# Side-chain changes in a minibinder against a Macrococcus NUDIX protein

The site on this NUDIX domain-containing protein from Macrococcus poses a mixed chemical problem. Aromatic and aliphatic side chains share the surface with glycines and many charged groups, and a binder must make up for the water it displaces from the polar parts.

Target sequence: MIWNGVSAIVIKNSKLLIVKSKSENKWSIPTGGIEAGESKEEALVREVHEETGYKVNIIRHVKQMKKKVKEYDVTVDYFYCNIIGGQLEIIDPDNEIAQVKWIEKDEYNKLNWLYPEDKEMIFNYL

The binder has 65 residues and two helices.

Starting sequence: MKPKTLAELEAAKAEYRRRFRKAKRVVMYLLRENPGSPAEEIRSAYDTLKRIERDYLKQVREFLQ

Folding the sequences together gives this model.
Amino acid sequence: MIWNGVSAIVIKNSKLLIVKSKSENKWSIPTGGIEAGESKEEALVREVHEETGYKVNIIRHVKQMKKKVKEYDVTVDYFYCNIIGGQLEIIDPDNEIAQVKWIEKDEYNKLNWLYPEDKEMIFNYL
Amino acid sequence: MKPKTLAELEAAKAEYRRRFRKAKRVVMYLLRENPGSPAEEIRSAYDTLKRIERDYLKQVREFLQ
Repeated sequence: MIWNGVSAIVIKNSKLLIVKSKSENKWSIPTGGIEAGESKEEALVREVHEETGYKVNIIRHVKQMKKKVKEYDVTVDYFYCNIIGGQLEIIDPDNEIAQVKWIEKDEYNKLNWLYPEDKEMIFNYL
Repeated sequence: MKPKTLAELEAAKAEYRRRFRKAKRVVMYLLRENPGSPAEEIRSAYDTLKRIERDYLKQVREFLQ
């Protein structure tokens, strides 16, 4: 069984764009699933806009994380992006995003991260 | 319900996205943060996600007929 996700590494002025979940009260980079009829790239741009209000351009695919959880093949594709428009606005139609923030390198390790496996990899972009 | 107008199809798409996003969050949590969860809990969440997607795609096909 297959599960595919996408995650956005968005850097501006040496700061990382992050979002805080309401349900888990933890931080992550913008992330989500692929909807019917979407490419990975379309899903990524949509998720960033919905969660943060920003419009992004994908610069490159960085990495695909793969792991097996029971009978599920889990993949997450990570994309490095830059801001091309929009403004901070939580559009979030399912009301799951509590906060959007730009953080610096010295704040990174002080936060509670929703996906600990991302922590080391993403830090390299700060 | 079979959408008959573009407005009805857009409403179906919005409802699909709302439900899919909620179900997706559950599946993502179980697979990425809590992989030790009971197999039946993960399977139930995954089946819900796939049902939501299937039901929407059926509405799209029926509209295009």

All structures and binding effects described here are computed, and none comes from experiment. Each variant is made from the best design so far and compared with it, and its changes are carried forward only where stated. Changed residues always belong to the binder.

## 1. Arg32→Val and Leu57→Val

Valine replaces Arg32 in helix 1 and Leu57 in helix 2. Their contacts are unknown, since the starting design cannot be placed reliably on the target. This variant should bind less tightly than the start, according to the prediction. It cannot be placed either. Valine's low helix propensity may contribute at either position.

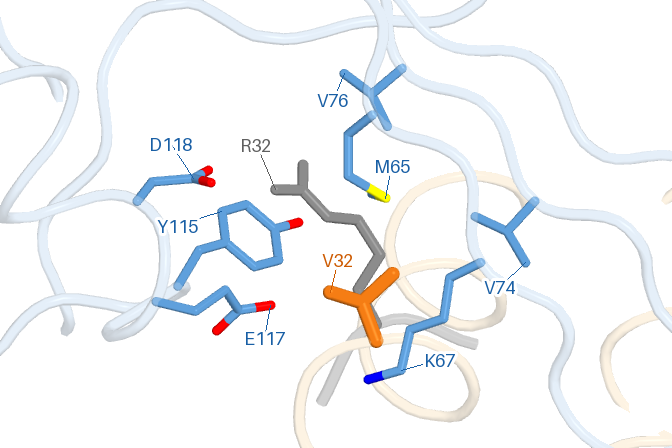
Arg32→Val near target Lys67, Val76, Tyr115 and Asp118, with the old side chain gray, the new one orange and target residues blue. The close-ups each come from a single predicted structure, whose polar contacts are dashed; the text follows the consensus of the predictions, so the two can differ.

## 2. Arg21→Lys

Arg21 in helix 1, whose partners are likewise undefined, trades its guanidinium for an amine. With lysine in place, predicted binding stays about level, and the change is not kept. The positive charge is conserved, and the binding mode remains uncertain.

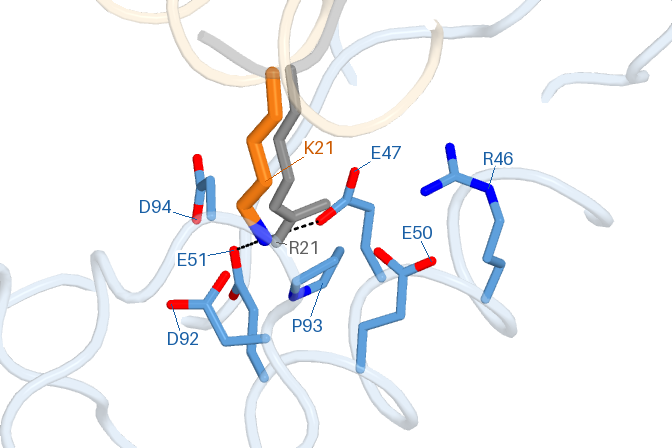
Arg21→Lys with target Arg46, Glu47, Glu50 and Asp92.

## 3. Arg43→Val

Arg43 in helix 2, also without assignable contacts, becomes a short, branched residue. Judged against the start, the change confers diminished binding in the model. No dependable structure explains this, though losing a positive charge may matter against an acidic site.

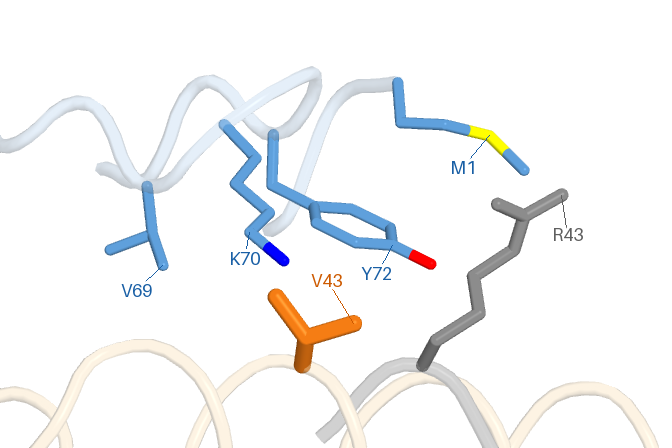
Arg43→Val with target Met1, Val69, Lys70 and Tyr72.

## 4. Tyr16→Phe and Arg43→Glu

Tyr16 in helix 1 loses its hydroxyl and position 43 reverses its charge, with neither residue's partners established. Once both changes are introduced, the predicted interaction weakens. The complex remains ill defined, and the two effects cannot be separated.

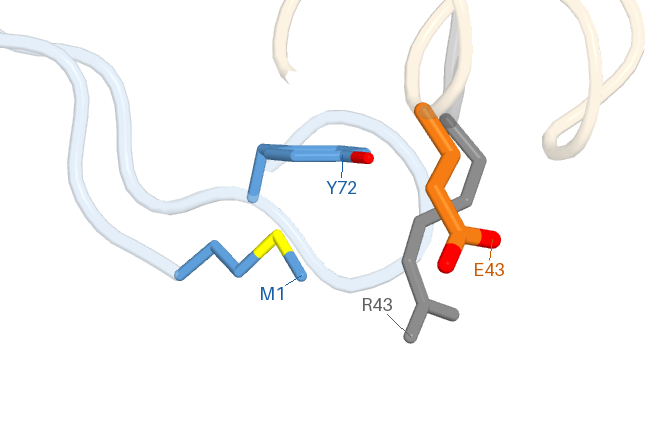
Arg43→Glu with target Met1 and Tyr72.

## 5. Glu33→Ala

Glu33, late in helix 1 and without known contacts, is trimmed to a methyl group. The variant is expected to bind more tightly than the start. The binder now takes a definite position, with Ala33 against target Tyr115, whose ring probably accommodates a small nonpolar neighbor better than a carboxylate. Ala33 is carried forward.

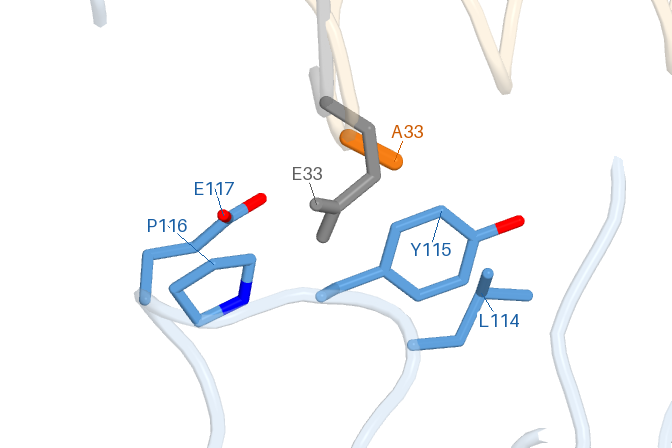
Glu33→Ala with target Leu114, Tyr115, Pro116 and Glu117.

## 6. Arg21→Tyr and Arg43→Leu

Tyrosine replaces Arg21, which pairs with target Glu35, rests on target Pro93 and lies near the like-charged target Arg46. Leucine replaces Arg43, which grazes target Glu71 and Tyr72. With both in place, predicted binding falls sharply. The binder is no longer reliably positioned, perhaps because a salt bridge and two positive charges go together.

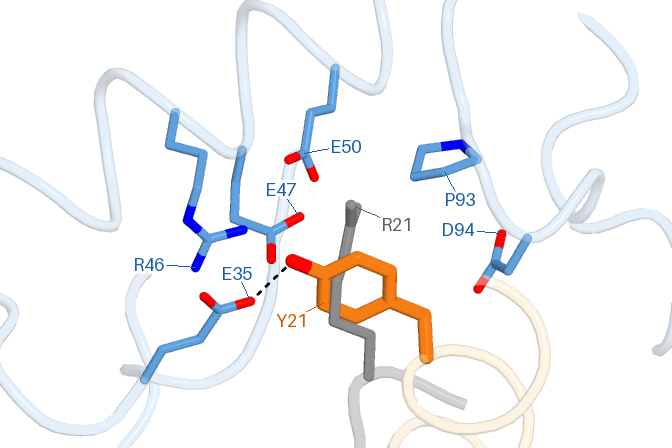
Arg21→Tyr with target Glu35, Arg46 and Pro93.

## 7. Arg17→His and Val27→Tyr

In helix 1, histidine replaces Arg17, a salt-bridge partner of target Glu35, and tyrosine replaces Val27, which lies against target Trp3. Relative to the best design so far, the pair confers greatly diminished predicted binding. No trustworthy complex emerges. A lost ion pair, crowding at the tryptophan, or both could be responsible.

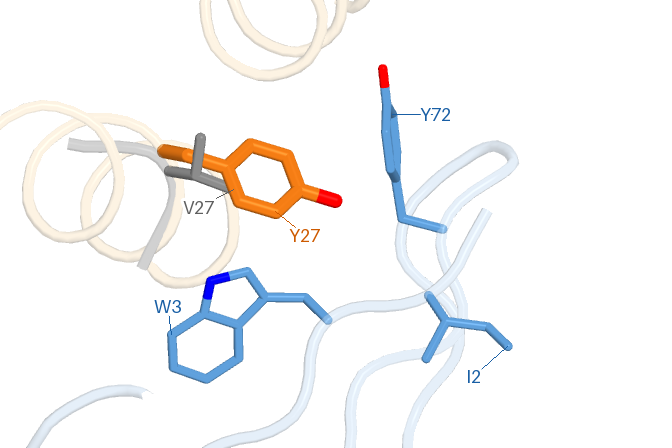
Val27→Tyr, laid onto the earlier design's pose, with target Ile2, Trp3 and Tyr72.

## 8. Arg43→Tyr

Arg43, in marginal contact with target Glu71 and Tyr72, becomes aromatic. Once tyrosine is introduced, the modelled interaction weakens, and the binder's placement becomes uncertain. Every replacement tried here removes a positive charge, suggesting an electrostatic role that such light contact understates.

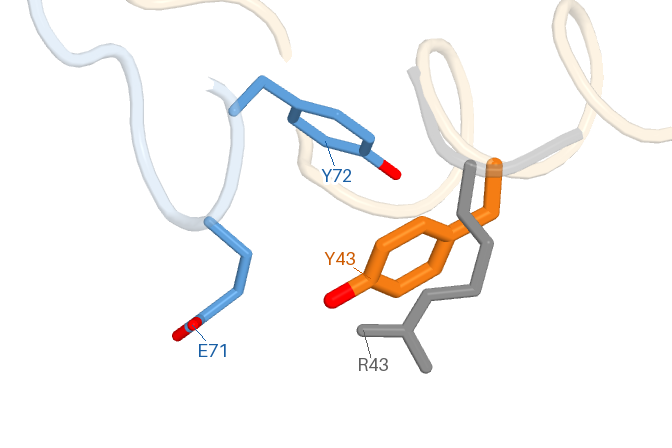
Arg43→Tyr with target Glu71 and Tyr72.

## 9. Arg21→Lys and Tyr46→Val

Lysine replaces Arg21, which contacts target Glu35 and Pro93, while valine replaces Tyr46 of helix 2, which touches target Met1 and Tyr72. The variant is predicted to bind more tightly than the best design so far, and both changes are carried forward.

Binder Lys21 forms salt bridges with target Glu47, Glu50 and Asp92, though it remains near target Arg46. Binder Val46 meets target Trp3 and Tyr72, and binder Leu49 also reaches that tryptophan. Better charge pairing and closer packing may both help. Lysine alone made little predicted difference in variant 2, but that design lacked Ala33.

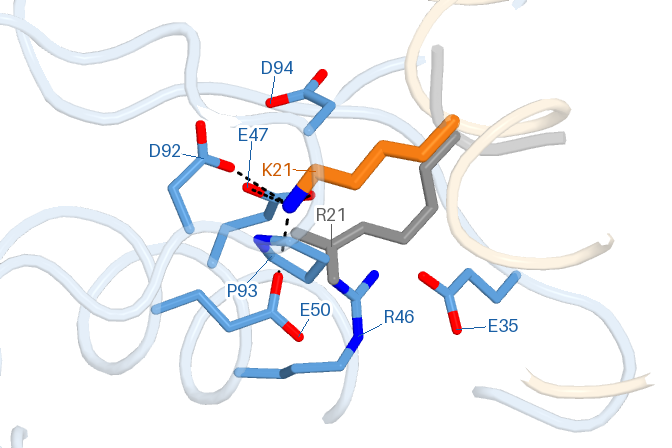
Arg21→Lys with target Glu35, Arg46, Glu47, Glu50 and Asp92.

## 10. Arg18→His and Leu31→Val

In helix 1, Arg18, which only brushes target Pro93 and Asp94, becomes histidine. Leu31, nestled among target Trp3, Val69, Tyr72 and Val74, becomes valine. With these changes, computed binding falls steeply, and no clear binding mode remains. Valine may be too short for this hydrophobic pocket, although the histidine could also contribute.

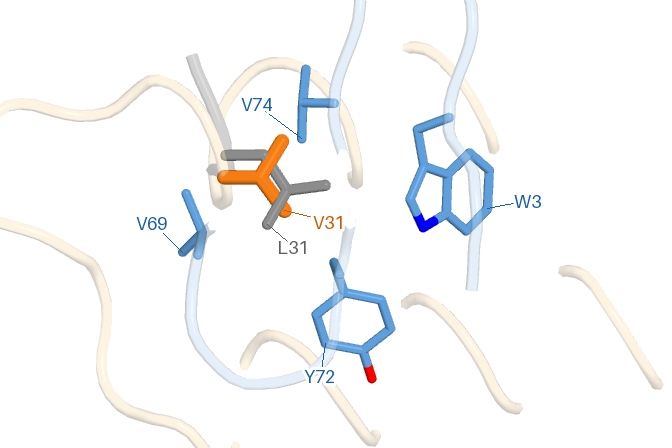
Leu31→Val with target Trp3, Val69, Tyr72 and Val74.

## 11. Val46→Tyr and Arg61→Lys

Val46, lying on target Trp3 and Tyr72, reverts to tyrosine, and Arg61, a helix 2 residue with no lasting target contact, becomes lysine. Judged against the best design so far, the pair confers diminished predicted binding.

Binder Tyr46 touches target Met1 and Tyr72, and binder Leu49 leaves target Trp3, although binder Met28 gains contacts. Since Lys61 also stays clear of the target, the bulkier residue at position 46 is the likelier cause.

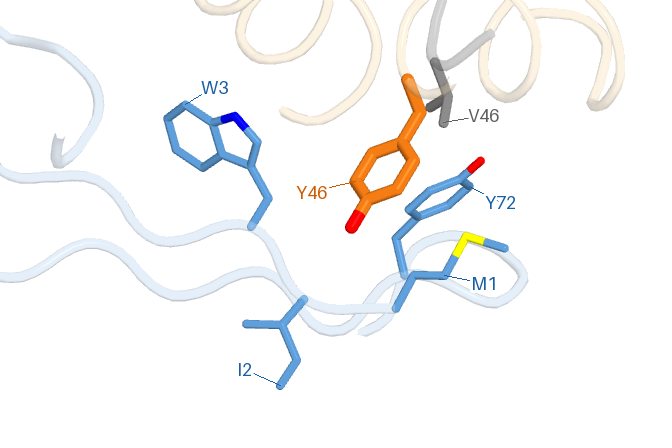
Val46→Tyr with target Met1, Ile2, Trp3 and Tyr72.

## 12. Arg25→Asn

Asparagine replaces Arg25 of helix 1, which forms a salt bridge with target Asp94 and lies along target Glu96. Once it is introduced, the predicted interaction weakens greatly. The complex is poorly defined, but a short, neutral amide presumably lacks the reach and charge to engage this acidic loop.

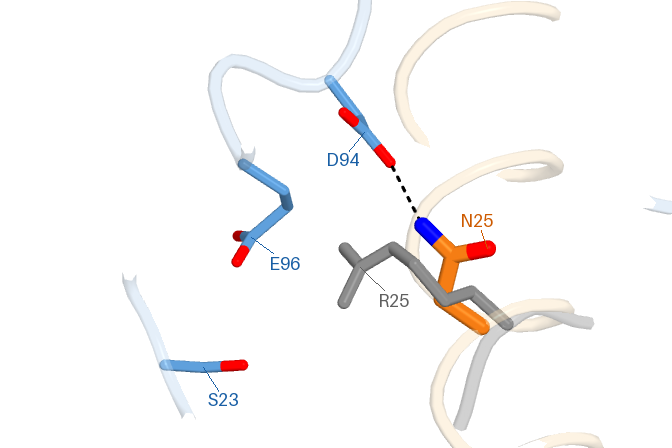
Arg25→Asn with target Ser23, Asp94 and Glu96.

## 13. Met28→Arg

Met28 in helix 1, resting on target Trp3, becomes arginine. The variant is expected to bind far less tightly than the best design so far.

Arg28 keeps that contact and hydrogen-bonds to target Tyr115 and the backbone of target Thr31, while binder Arg43 pairs with target Glu71. However, binder Tyr29, Arg32 and Pro35 lose hydrogen bonds to target Glu24, Thr31 and Lys70, respectively. The new bonds probably cannot repay these losses and the cost of desolvating a charge.

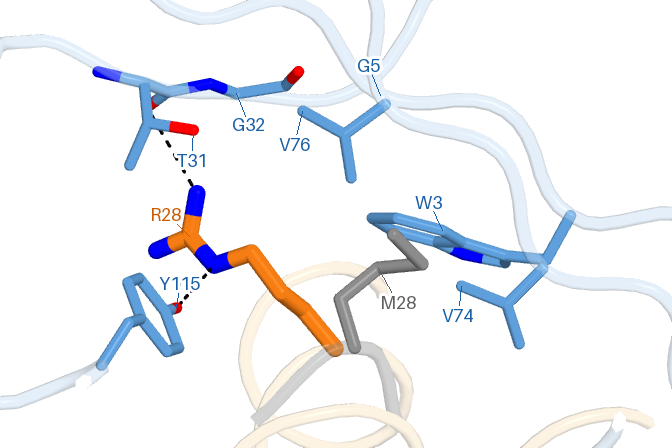
Met28→Arg with target Trp3, Thr31, Gly32 and Tyr115.

## 14. Leu31→Arg and Leu49→Met

Arginine replaces Leu31 in the pocket around target Trp3 and Val74, and methionine replaces Leu49 of helix 2, which touches the same tryptophan. With both in place, modelled binding drops heavily, and the binder has no settled position. A charge in the nonpolar pocket is a plausible cause, but it is not tested alone.

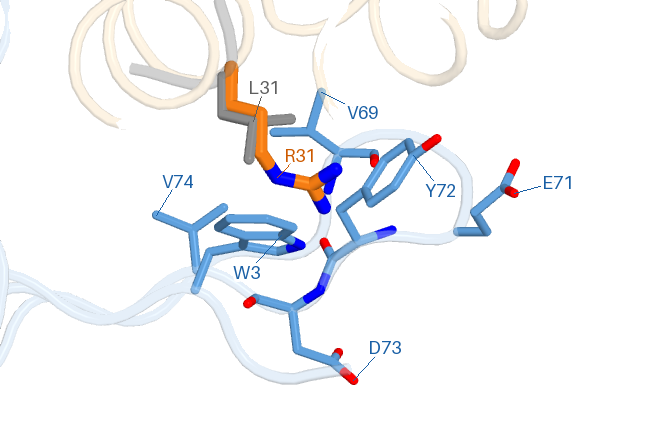
Leu31→Arg, laid onto the earlier design's pose, with target Trp3, Val69, Tyr72 and Val74.

## 15. Ala33→Leu

Ala33, against target Tyr115, grows into leucine. Compared with the best design so far, this confers reduced predicted binding. Leu33 still touches the ring, but binder Tyr29 and Arg32 lose hydrogen bonds to target Glu24 and Thr31, and binder Lys22 leaves target Asp94. The added bulk seems to shift the helix without finding new partners.

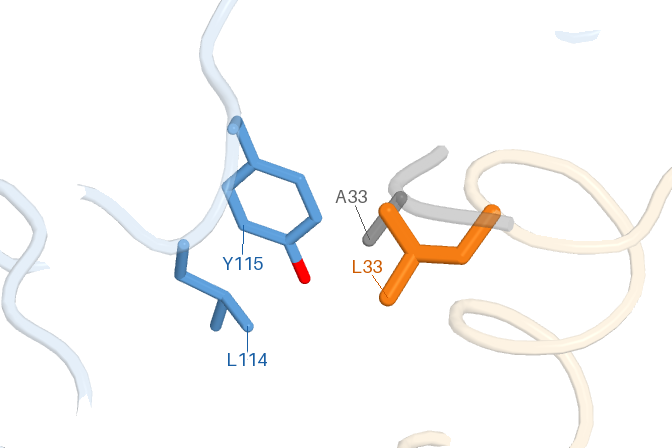
Ala33→Leu with target Leu114 and Tyr115.

## 16. Arg32→Leu and Ala33→Arg

Leucine replaces Arg32, whose side chain hydrogen-bonds to target Thr31 and Tyr78, lies on target Val76 and Tyr115, and pairs with target Asp118. Arginine replaces Ala33 beside target Tyr115. Once both are introduced, the computed interaction weakens severely, leaving no reliable structure. Leucine cannot make those polar bonds, and an arginine one position along probably points the wrong way to restore them.

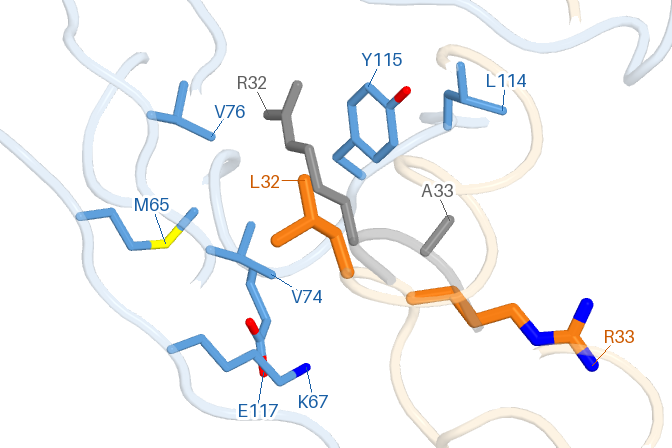
Arg32→Leu and Ala33→Arg with target Lys67, Val76, Tyr115 and Glu117.

## 17. Lys24→Asp

Lys24 in helix 1, which skims target Asn4, Gly33 and Ile34, becomes a short, acidic residue. By prediction, the variant should bind far more tightly than the best design so far, and Asp24 is carried forward.

Asp24 hydrogen-bonds to target Trp3 and the backbone of target Gly33. Binder Tyr16 gains contacts with target Glu35 and Ala36, while binder Tyr29 and Arg32 give up hydrogen bonds to target Glu24 and Tyr78. Although the wider site is acidic, this spot apparently offers donors that suit a compact acceptor.

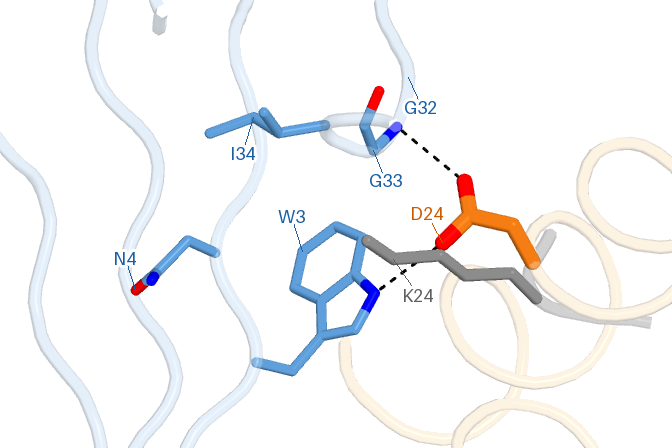
Lys24→Asp with target Trp3, Asn4, Gly33 and Ile34.

## 18. Leu31→Gln

Leu31, surrounded by target Trp3, Val69, Tyr72 and Val74, becomes a polar residue of similar size. With glutamine in place, predicted binding falls sharply. The backbone hydrogen bond to target Lys67 persists, but the side chain now lies only against target Val74. This single change suggests that the pocket needs a nonpolar occupant.

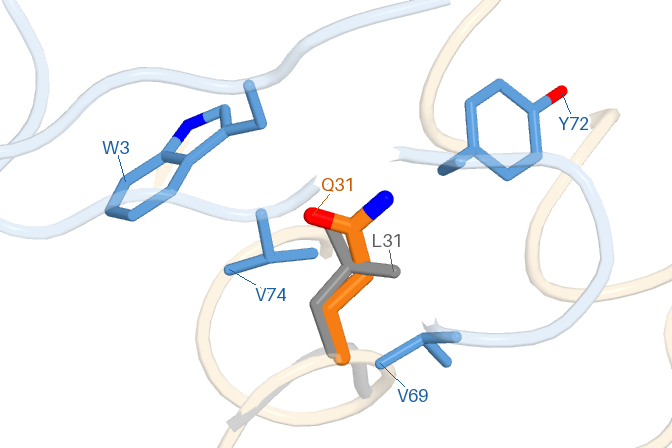
Leu31→Gln with target Trp3, Val69, Tyr72 and Val74.

## 19. Tyr16→Phe

Phenylalanine replaces Tyr16, which covers target Glu35 and Ala36 and hydrogen-bonds to the latter's backbone. Judged against the best design so far, the change confers diminished binding in the model. Phe16 retains only target Glu35, and binder Phe20 leaves target Gly33. Binder Glu53 now bonds to the backbone of target Ala36, but apparently does not make up for the hydroxyl.

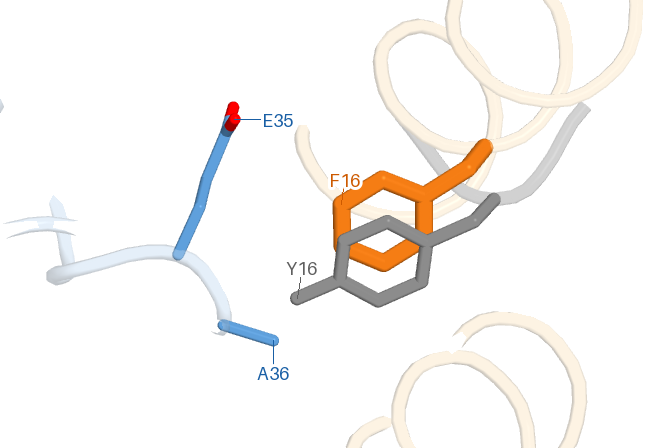
Tyr16→Phe with target Glu35 and Ala36.

## The best design and what the target wants

The best design overall is variant 17, which carries Arg21→Lys, Lys24→Asp, Glu33→Ala and Tyr46→Val. It has a confidently modelled interface and is predicted to bind far better than the start.

Final sequence: MKPKTLAELEAAKAEYRRRFKKADRVVMYLLRANPGSPAEEIRSAVDTLKRIERDYLKQVREFLQ

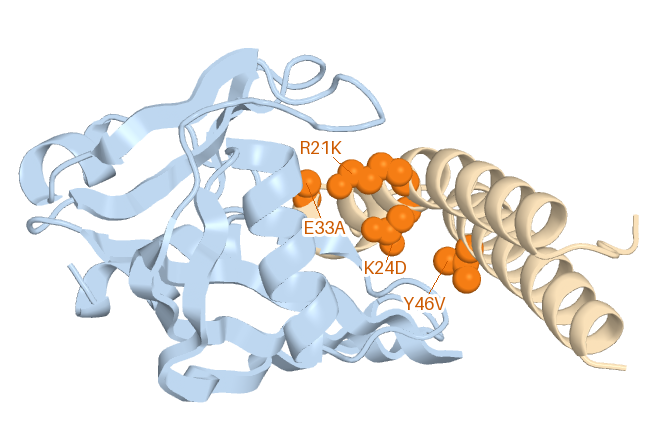
The whole final complex, with the target pale blue, the binder pale orange and side chains that differ from the start as orange spheres.

The predictions favor an interface carried mainly by helix 1, with a nonpolar center. Binder Leu31 fills the pocket of target Trp3, Val69, Tyr72 and Val74, and binder Val27 and Met28 cover the same tryptophan. Small side chains suit the flanks: alanine at binder position 33 and, on less direct evidence, valine at 46.

Around this center, they favor polar groups matched to their immediate partners. Binder Asp24 bonds to target Trp3 and Gly33, and binder Tyr16 to the backbone of target Ala36. Long, positive side chains at binder positions 17, 21, 25, 32 and 43 meet the target's carboxylates, although removing the charge is tested alone only at 25 and 43.

The predictions disfavor a polar residue at binder position 31, arginine at 28, bulk or negative charge at 33, lysine at 24, and loss of the hydroxyl at 16 or of the salt-bridging positive charges.